Researcher: Which surface does this minibinder cover on its target, an SRCR domain-containing protein from Clupeocephala?

Target: TQTWRLFWRTALPLTPGVFQGALRLVNGGSSCSGRVEIFHSGQWGTVCDDIWDNINAQVVCRQVGCGRVISATSSAHFGQGTGPIWLDDVRCTGNEPQLSECQHRGFGIHNCNHGEDAGVVCEGKTMLLNFCMY

Starting binder: MLEEAVEALKQMILSAKSLEEGQKIMALFILQFQNAHSVMLDKAQKGESSMTVKDVAELRARFIEEMDDLADFLDEQDQ

The predicted pose of the binder on its target:
């Protein structure tokens, strides 16, 4: 009789930014589109758009719970991030459970700048659209 | 806004065909909140938002309260 209380409190952790490889989408106007940022070594950082494609973006959309990919974006379509650029030359097969498990150069190894920040647009329904308009 | 979003979540869960479907709906809602909260906190810390760090913390507290209330309501429906 406490199935829902237990489920919500233990099924997904709510501590911000504590998971290695956690993702967030920034400046897309909803929780299902935006610049891709990945949490690593205590910091949110960006992903370079070198070889960034819909296969890579599908892993992102699935990881953040936003269904199928609509498009992969490049050239800081959703604005330039700040801080580290964590991933470059990401080569996903599409089946990875997390973006961080795709092949890449290694965290923080890149030849990019924030004018090359990658993003995604996902098809998923957002129940927080108005909420995210802060 | 948060209360409205949680009420919508409630209606979706009540319309779900199974416990598993309802749990998936709730999990997606929680993931979407985590994404939004992370962005709001970062912007507040950088001074790039009208929301302060305190405002973001209060929103998270309200989220937890609302989700607890929803979960308790749903557990009572299963009795």
């Amino acid at each position: 009789t406490q199935t829902w209380r237990l489920f919500w409190r233990t099924a997904l952790p709510l501590t911000p930014g504590v998971f290695q490889g956690a993702l967030r989408l920034v400046n897309g106007g909803s929780s299902c589109s935006g610049r891709v940022e990945i949490f690593h070594s205590g910091q949110w950082g960006t992903v370079c758009d070198d070889i960034w494609d819909n296969i890579n973006a599908q892993v992102v959309c699935r990881q953040v719970g936003c269904g199928r990919v609509i498009s992969a974006t490049s050239s800081a379509h959703f604005g330039q991030g700040t801080g580290p650029i964590w991933l470059d030359d990401v080569r996903c097969t599409g089946n990875e459970p997390q973006l961080s498990e795709c092949q890449h150069r290694g965290f923080g190894i890149h030849n990019c700048n924030h004018g090359e920040d990658a993003g995604v647009v996902c098809e998923g329904k957002t129940m927080l659209l108005n909420f995210c308009m802060y | 806004m948060l209360e409205e979003a949680v009420e919508a979540l409630k209606q979706m869960i009540l319309s779900a065909k199974s416990l598993e479907e309802g749990q998936k709906i709730m999990a997606l809602f929680i993931l979407q909140f985590q994404n939004a909260h992370s962005v709001m906190l970062d912007k507040a810390q950088k001074g790039e938002s009208s929301m302060t760090v305190k405002d973001v913390a209060e929103l998270r507290a309200r989220f937890i309260e609302e989700m607890d209330d929803l979960a308790d309501f749903l557990d009572e429906q299963d009795q």

Modeller: It covers a target helix bearing W4, R5 and W8, the following loop, the strand around R24, and a hydrophobic patch around F131. The second of the binder's three helices supplies most contacts. Structures and binding outcomes alike are computed from modelled interfaces, not measured.

Researcher: Call the best design so far the template. Is R60W likely to strengthen its binding?

Modeller: No, the prediction is neutral. The arginine in helix 3 only grazes the target loop. Tryptophan rests against target L12, P16 and G17, but binder I30, Q34 and H37 lose contacts with that loop, perhaps cancelling the gain.

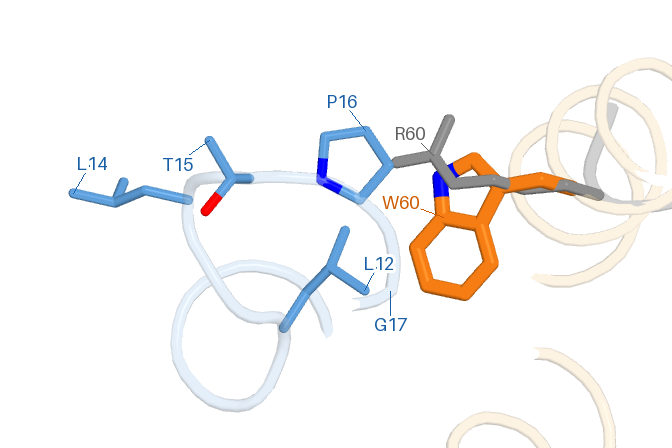
R60W near target L12, P16 and G17, with the old side chain gray, the new one orange and target residues blue. In every panel, a dashed line is a polar contact in that particular model; the description keeps to bonds found in a majority of the models.

Researcher: After V39W, does the binder bind more or less avidly?

Modeller: Far more avidly, by prediction, and this variant becomes the template. The valine in helix 2 touches target V26, whereas tryptophan lies against target R24, L25 and S31. The binder shifts, giving up contacts with target M127 while its L31 reaches target P97 and Q98 and its Q32 hydrogen-bonds to the backbone of target R62. The broad ring may cover the strand better and favor this new seating.

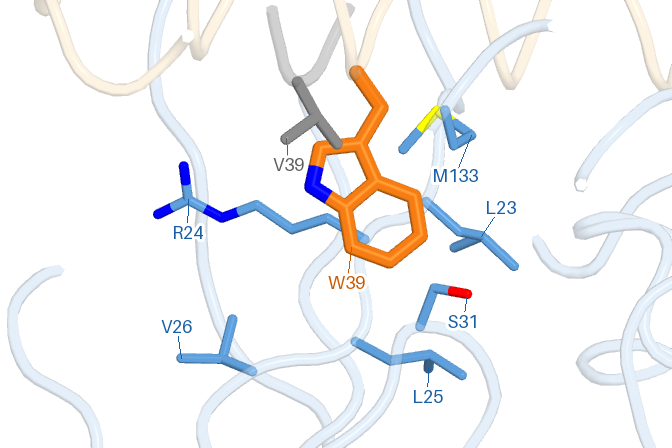
V39W near target R24, L25, V26 and S31.

Researcher: Compared with the template, does M1S improve binding?

Modeller: No, predicted binding is on a par. The binder's first residue leans on target F131 as methionine and hardly reaches it as serine, suggesting that this terminal contact contributes little.

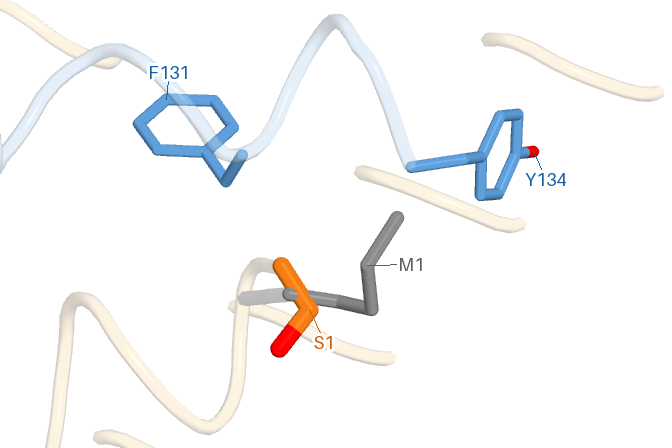
M1S near target F131 and Y134.

Researcher: Does the A8S variant bind more tightly than the template?

Modeller: No, it is expected to bind about as tightly. Neither residue at this helix 1 position holds a steady target contact here, so the added hydroxyl apparently finds no partner. Binder F63 loses contact with target W8 without evident cost.

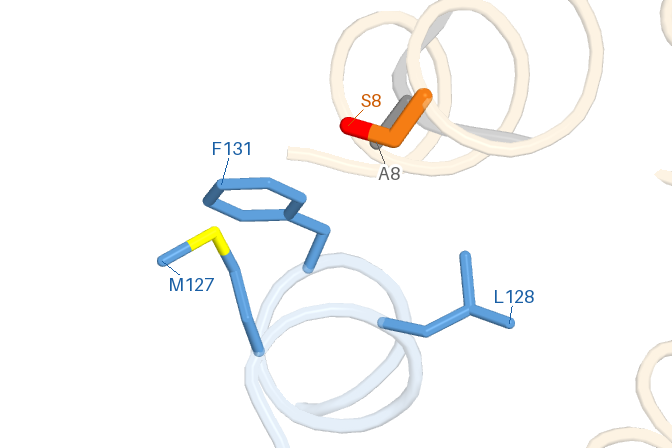
A8S near target M127, L128 and F131.

Researcher: Is D75P likely to strengthen binding?

Modeller: No, it is predicted to weaken it greatly. The aspartate in helix 3 hydrogen-bonds to the backbone of target T3, W4 and R5, probably capping the start of that helix. Proline makes no lasting contact and may distort the binder's own helix. Binder I13 and L19 also lose target W4.

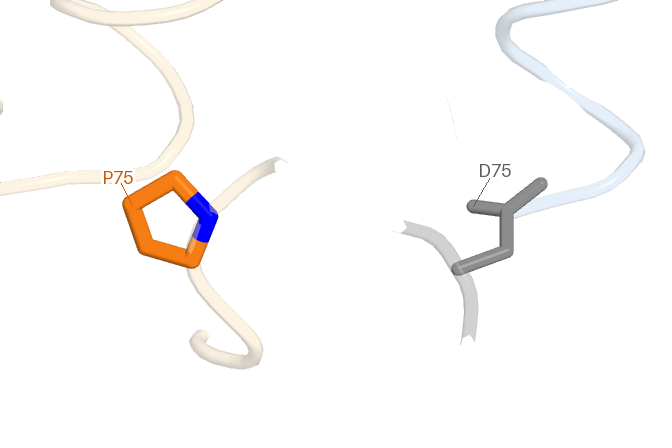
D75P, with the old binder laid onto the new pose and no target residue close enough to draw.

Researcher: After L28Q, is binding more or less avid?

Modeller: Apparently neither; modelled binding looks unchanged. Both leucine and glutamine sit against target R62 from helix 2. Arginine offers a hydrocarbon stem and a polar tip, which may explain why either neighbor suits it.

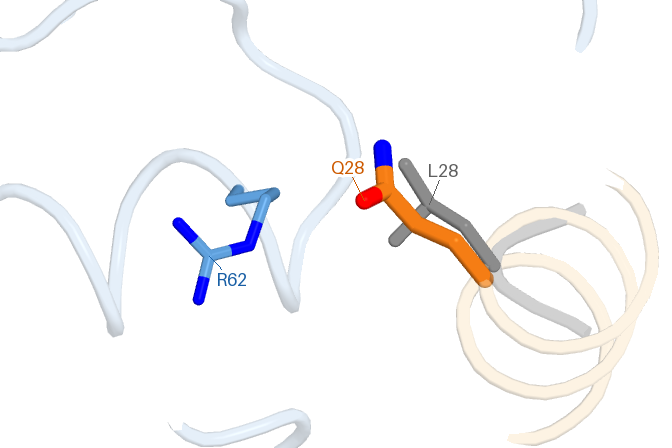
L28Q near target R62.

Researcher: Does the M1P variant improve on the template's binding?

Modeller: No, computed binding is comparable. Proline exchanges methionine's contact with target F131 for one with target Y134. As with serine, the binder's tip seems tolerant of change.

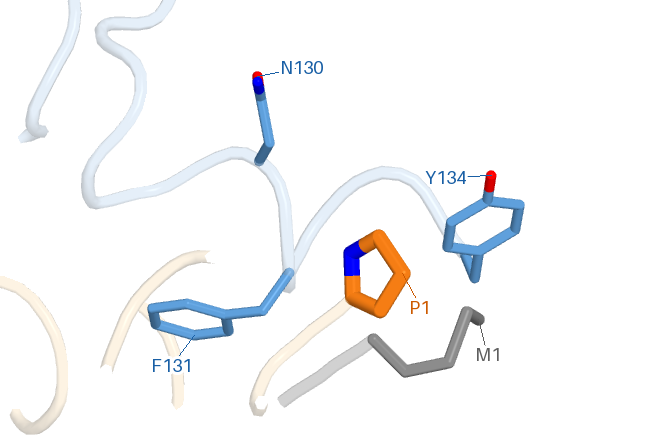
M1P near target N130, F131 and Y134.

Researcher: Does D72F make the binder hold more tightly?

Modeller: No, about as tightly in the prediction. The helix 3 aspartate forms a salt bridge with target R5, and phenylalanine finds no stable contact in its place. That bridge seems dispensable, possibly because binder D68 also pairs with the same arginine.

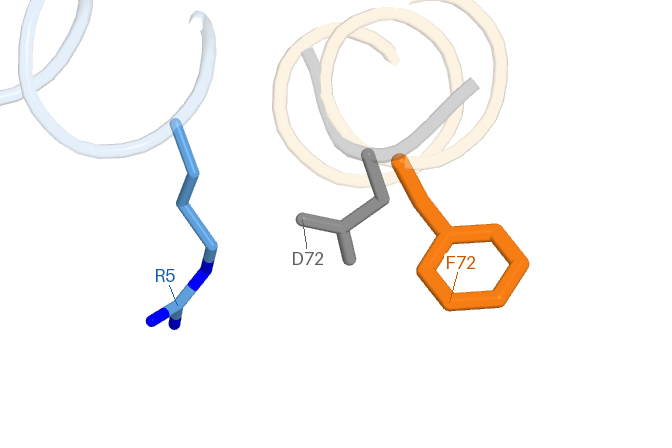
D72F near target R5.

Researcher: Is Q34R likely to strengthen binding?

Modeller: No, predicted binding is much weaker. The helix 2 glutamine hydrogen-bonds to the backbone of target P13 and nestles against target L14 and F19. Arginine keeps those contacts and adds target L12, but binder L31 loses target P97 and Q98, and binder Q32 loses its bond to target R62. Accommodating the longer, charged side chain may unseat its neighbors.

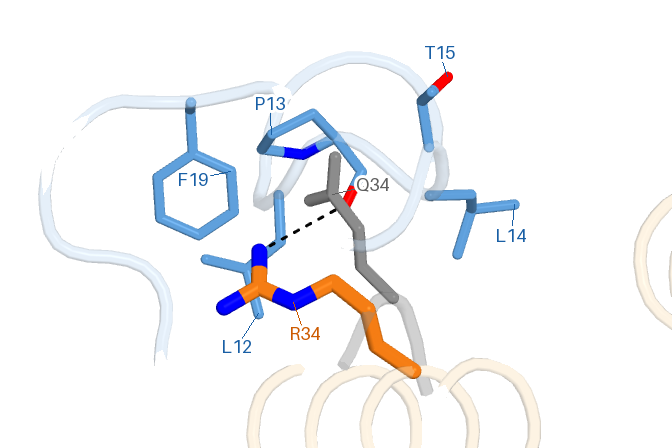
Q34R near target L12, P13, L14 and F19.

Researcher: With K43Y, does the binder bind more or less avidly?

Modeller: Neither, according to the prediction. This helix 2 mutation trades a hydrogen bond to target Y134 for packing against target R24. Binder W39 swaps target L25 for W44, and binder L41 and R60 lose loop contacts, so gains and losses may balance.

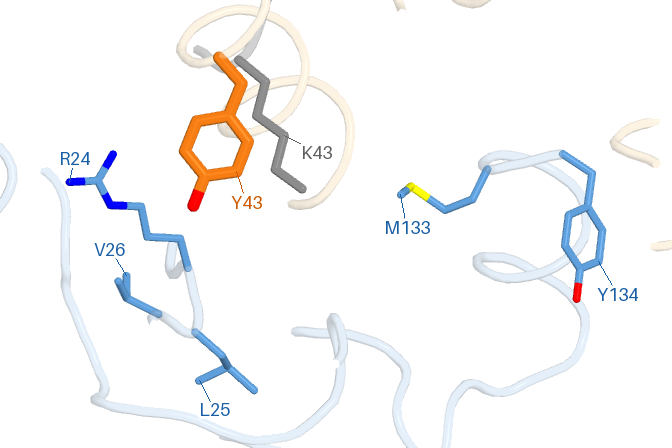
K43Y near target R24, L25 and Y134.

Researcher: Relative to the template, does N35H improve binding?

Modeller: No, predicted binding declines. The asparagine in helix 2 hydrogen-bonds to target Q63 and the backbone of target L23, while touching target F19. Histidine instead bonds to the backbone of target S31 and touches target V64. Its ring probably cannot reproduce the small amide's bonding geometry.

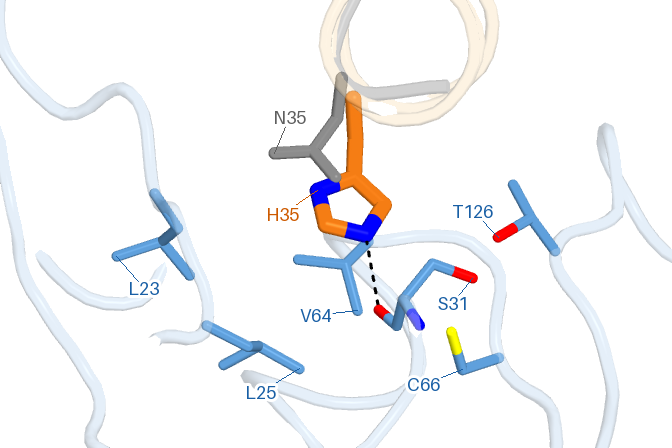
N35H near target L23, S31 and V64, with the old binder laid onto the new pose.

Researcher: Does the A36G variant bind more tightly than the template?

Modeller: No, about as tightly, as modelled. The helix 2 alanine only brushes target M133, and glycine has no steady partner, so there seems little to lose at the interface.

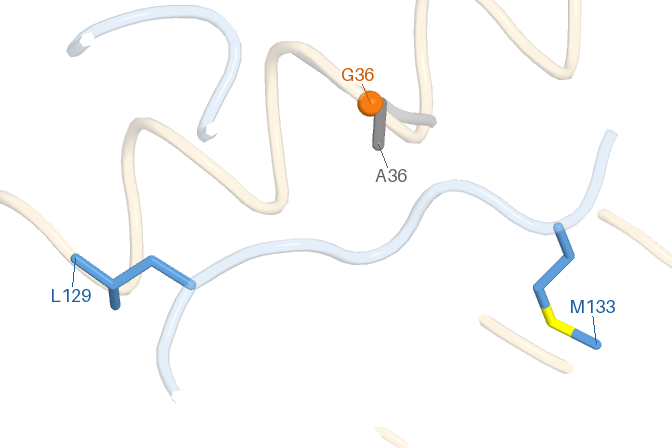
A36G near target L129 and M133.

Researcher: Is A5K likely to strengthen binding?

Modeller: No, it is expected to be neutral. Alanine in helix 1 touches target L128 and F131, and lysine keeps only the latter. Its hydrocarbon stem may provide enough packing against that ring.

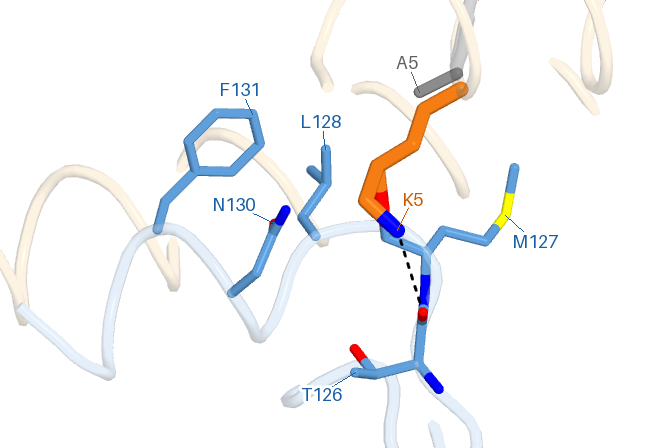
A5K near target L128 and F131.

Researcher: After D68F, is binding more or less avid?

Modeller: Neither; computed binding looks unchanged. The helix 3 aspartate forms salt bridges with target R5 and R9 and a hydrogen bond with target W8. Phenylalanine packs against all three. Aromatic rings pair well with arginine and tryptophan, which may compensate for the lost polar bonds.

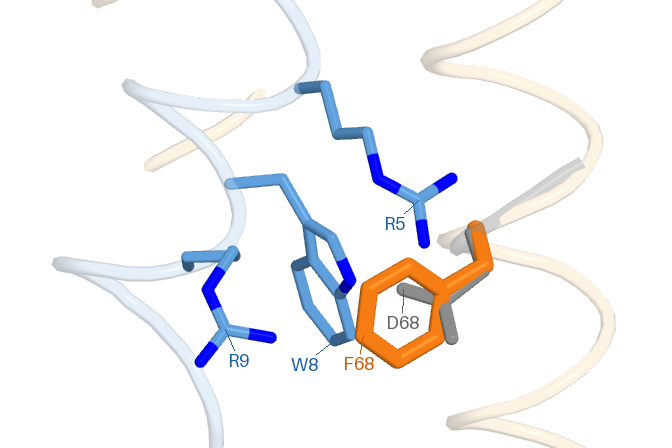
D68F near target R5, W8 and R9.

Researcher: Compared with the template, does L19K improve binding?

Modeller: Yes, predicted binding improves, and the mutation joins V39W in the template. Leucine, early in helix 2, touches target T3 and W4. Lysine still lies against that tryptophan and adds a hydrogen bond to the backbone of target Q2, while binder F33 gains target L14. The benefit plausibly comes from a stem that preserves packing and an amine that reaches a backbone carbonyl.

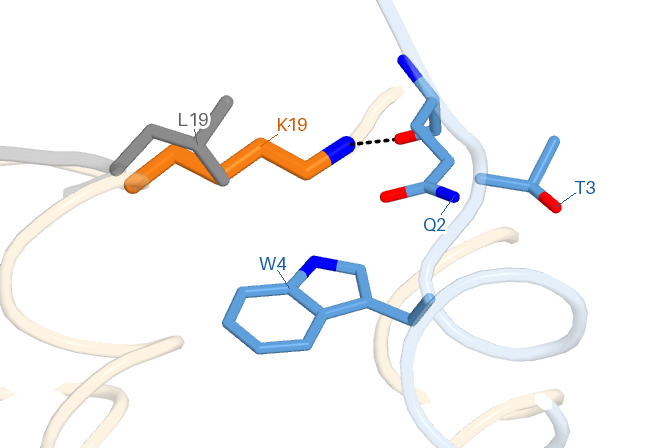
L19K near target Q2, T3 and W4.

Researcher: Does N35H, made on this new template, bind more tightly?

Modeller: No, far less tightly in the prediction. Histidine again abandons the bonds to target L23 and Q63 for contacts with target S31 and V64. The binder shifts, its F33 and Q34 lose target L14, and its Q34 loses the bond to target P13. The repeated decline suggests that asparagine helps hold helix 2 in register.

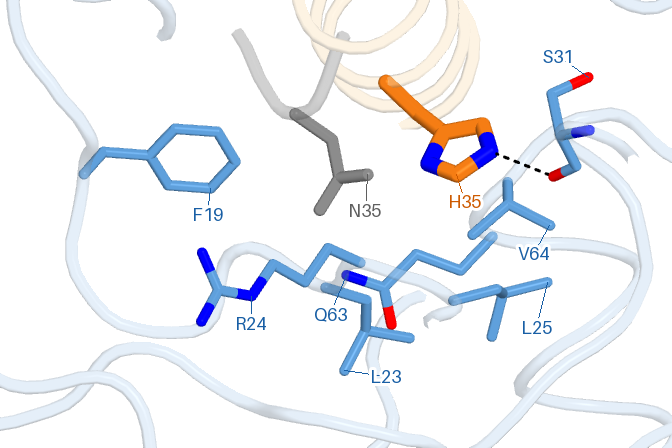
N35H near target F19, L23, S31, Q63 and V64.

Researcher: Is F29W likely to strengthen binding?

Modeller: No, the modelled effect is neutral. This helix 2 position keeps target L128 and adds target F131, while binder R60 loses its packing against target L14. Extra bulk at this hydrophobic patch seems to bring no net benefit.

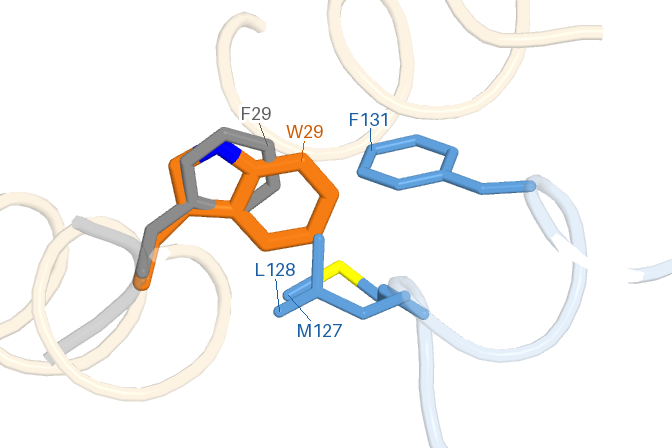
F29W near target M127, L128 and F131.

Researcher: Which design is best overall?

Modeller: The one carrying V39W and L19K, predicted to bind far better than the start, with a confidently modelled interface.

Final binder: MLEEAVEALKQMILSAKSKEEGQKIMALFILQFQNAHSWMLDKAQKGESSMTVKDVAELRARFIEEMDDLADFLDEQDQ

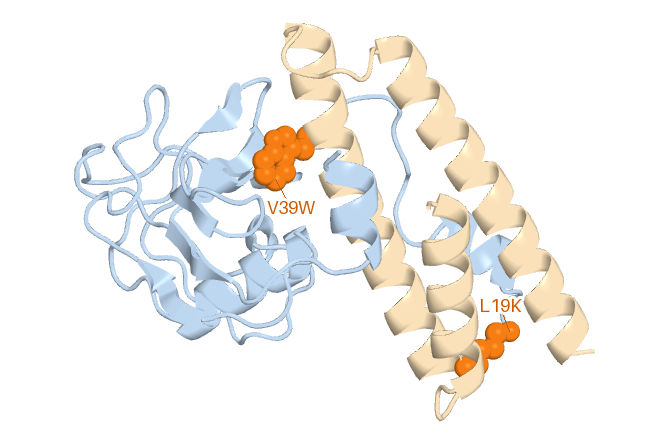
The final complex, with the target pale blue, the binder pale orange and the V39W and L19K side chains as orange spheres.

Researcher: What does this target want from a binder?

Modeller: The predictions favor a broad aromatic at binder position 39, against target R24 and L25, and amides at 34 and 35 that hydrogen-bond to the target backbone. Around target W4, they favor aspartate at binder position 75 and lysine at 19, both combining packing with backbone bonds. Binder M26, I30 and M67 provide hydrophobic cover for target W8, though no variant tests them.

They disfavor proline at binder position 75, arginine at 34 and histidine at 35, each of which also disturbs contacts elsewhere. The salt bridges from binder D68 or D72 appear replaceable one residue at a time, and the mutations facing target F131 make little predicted difference.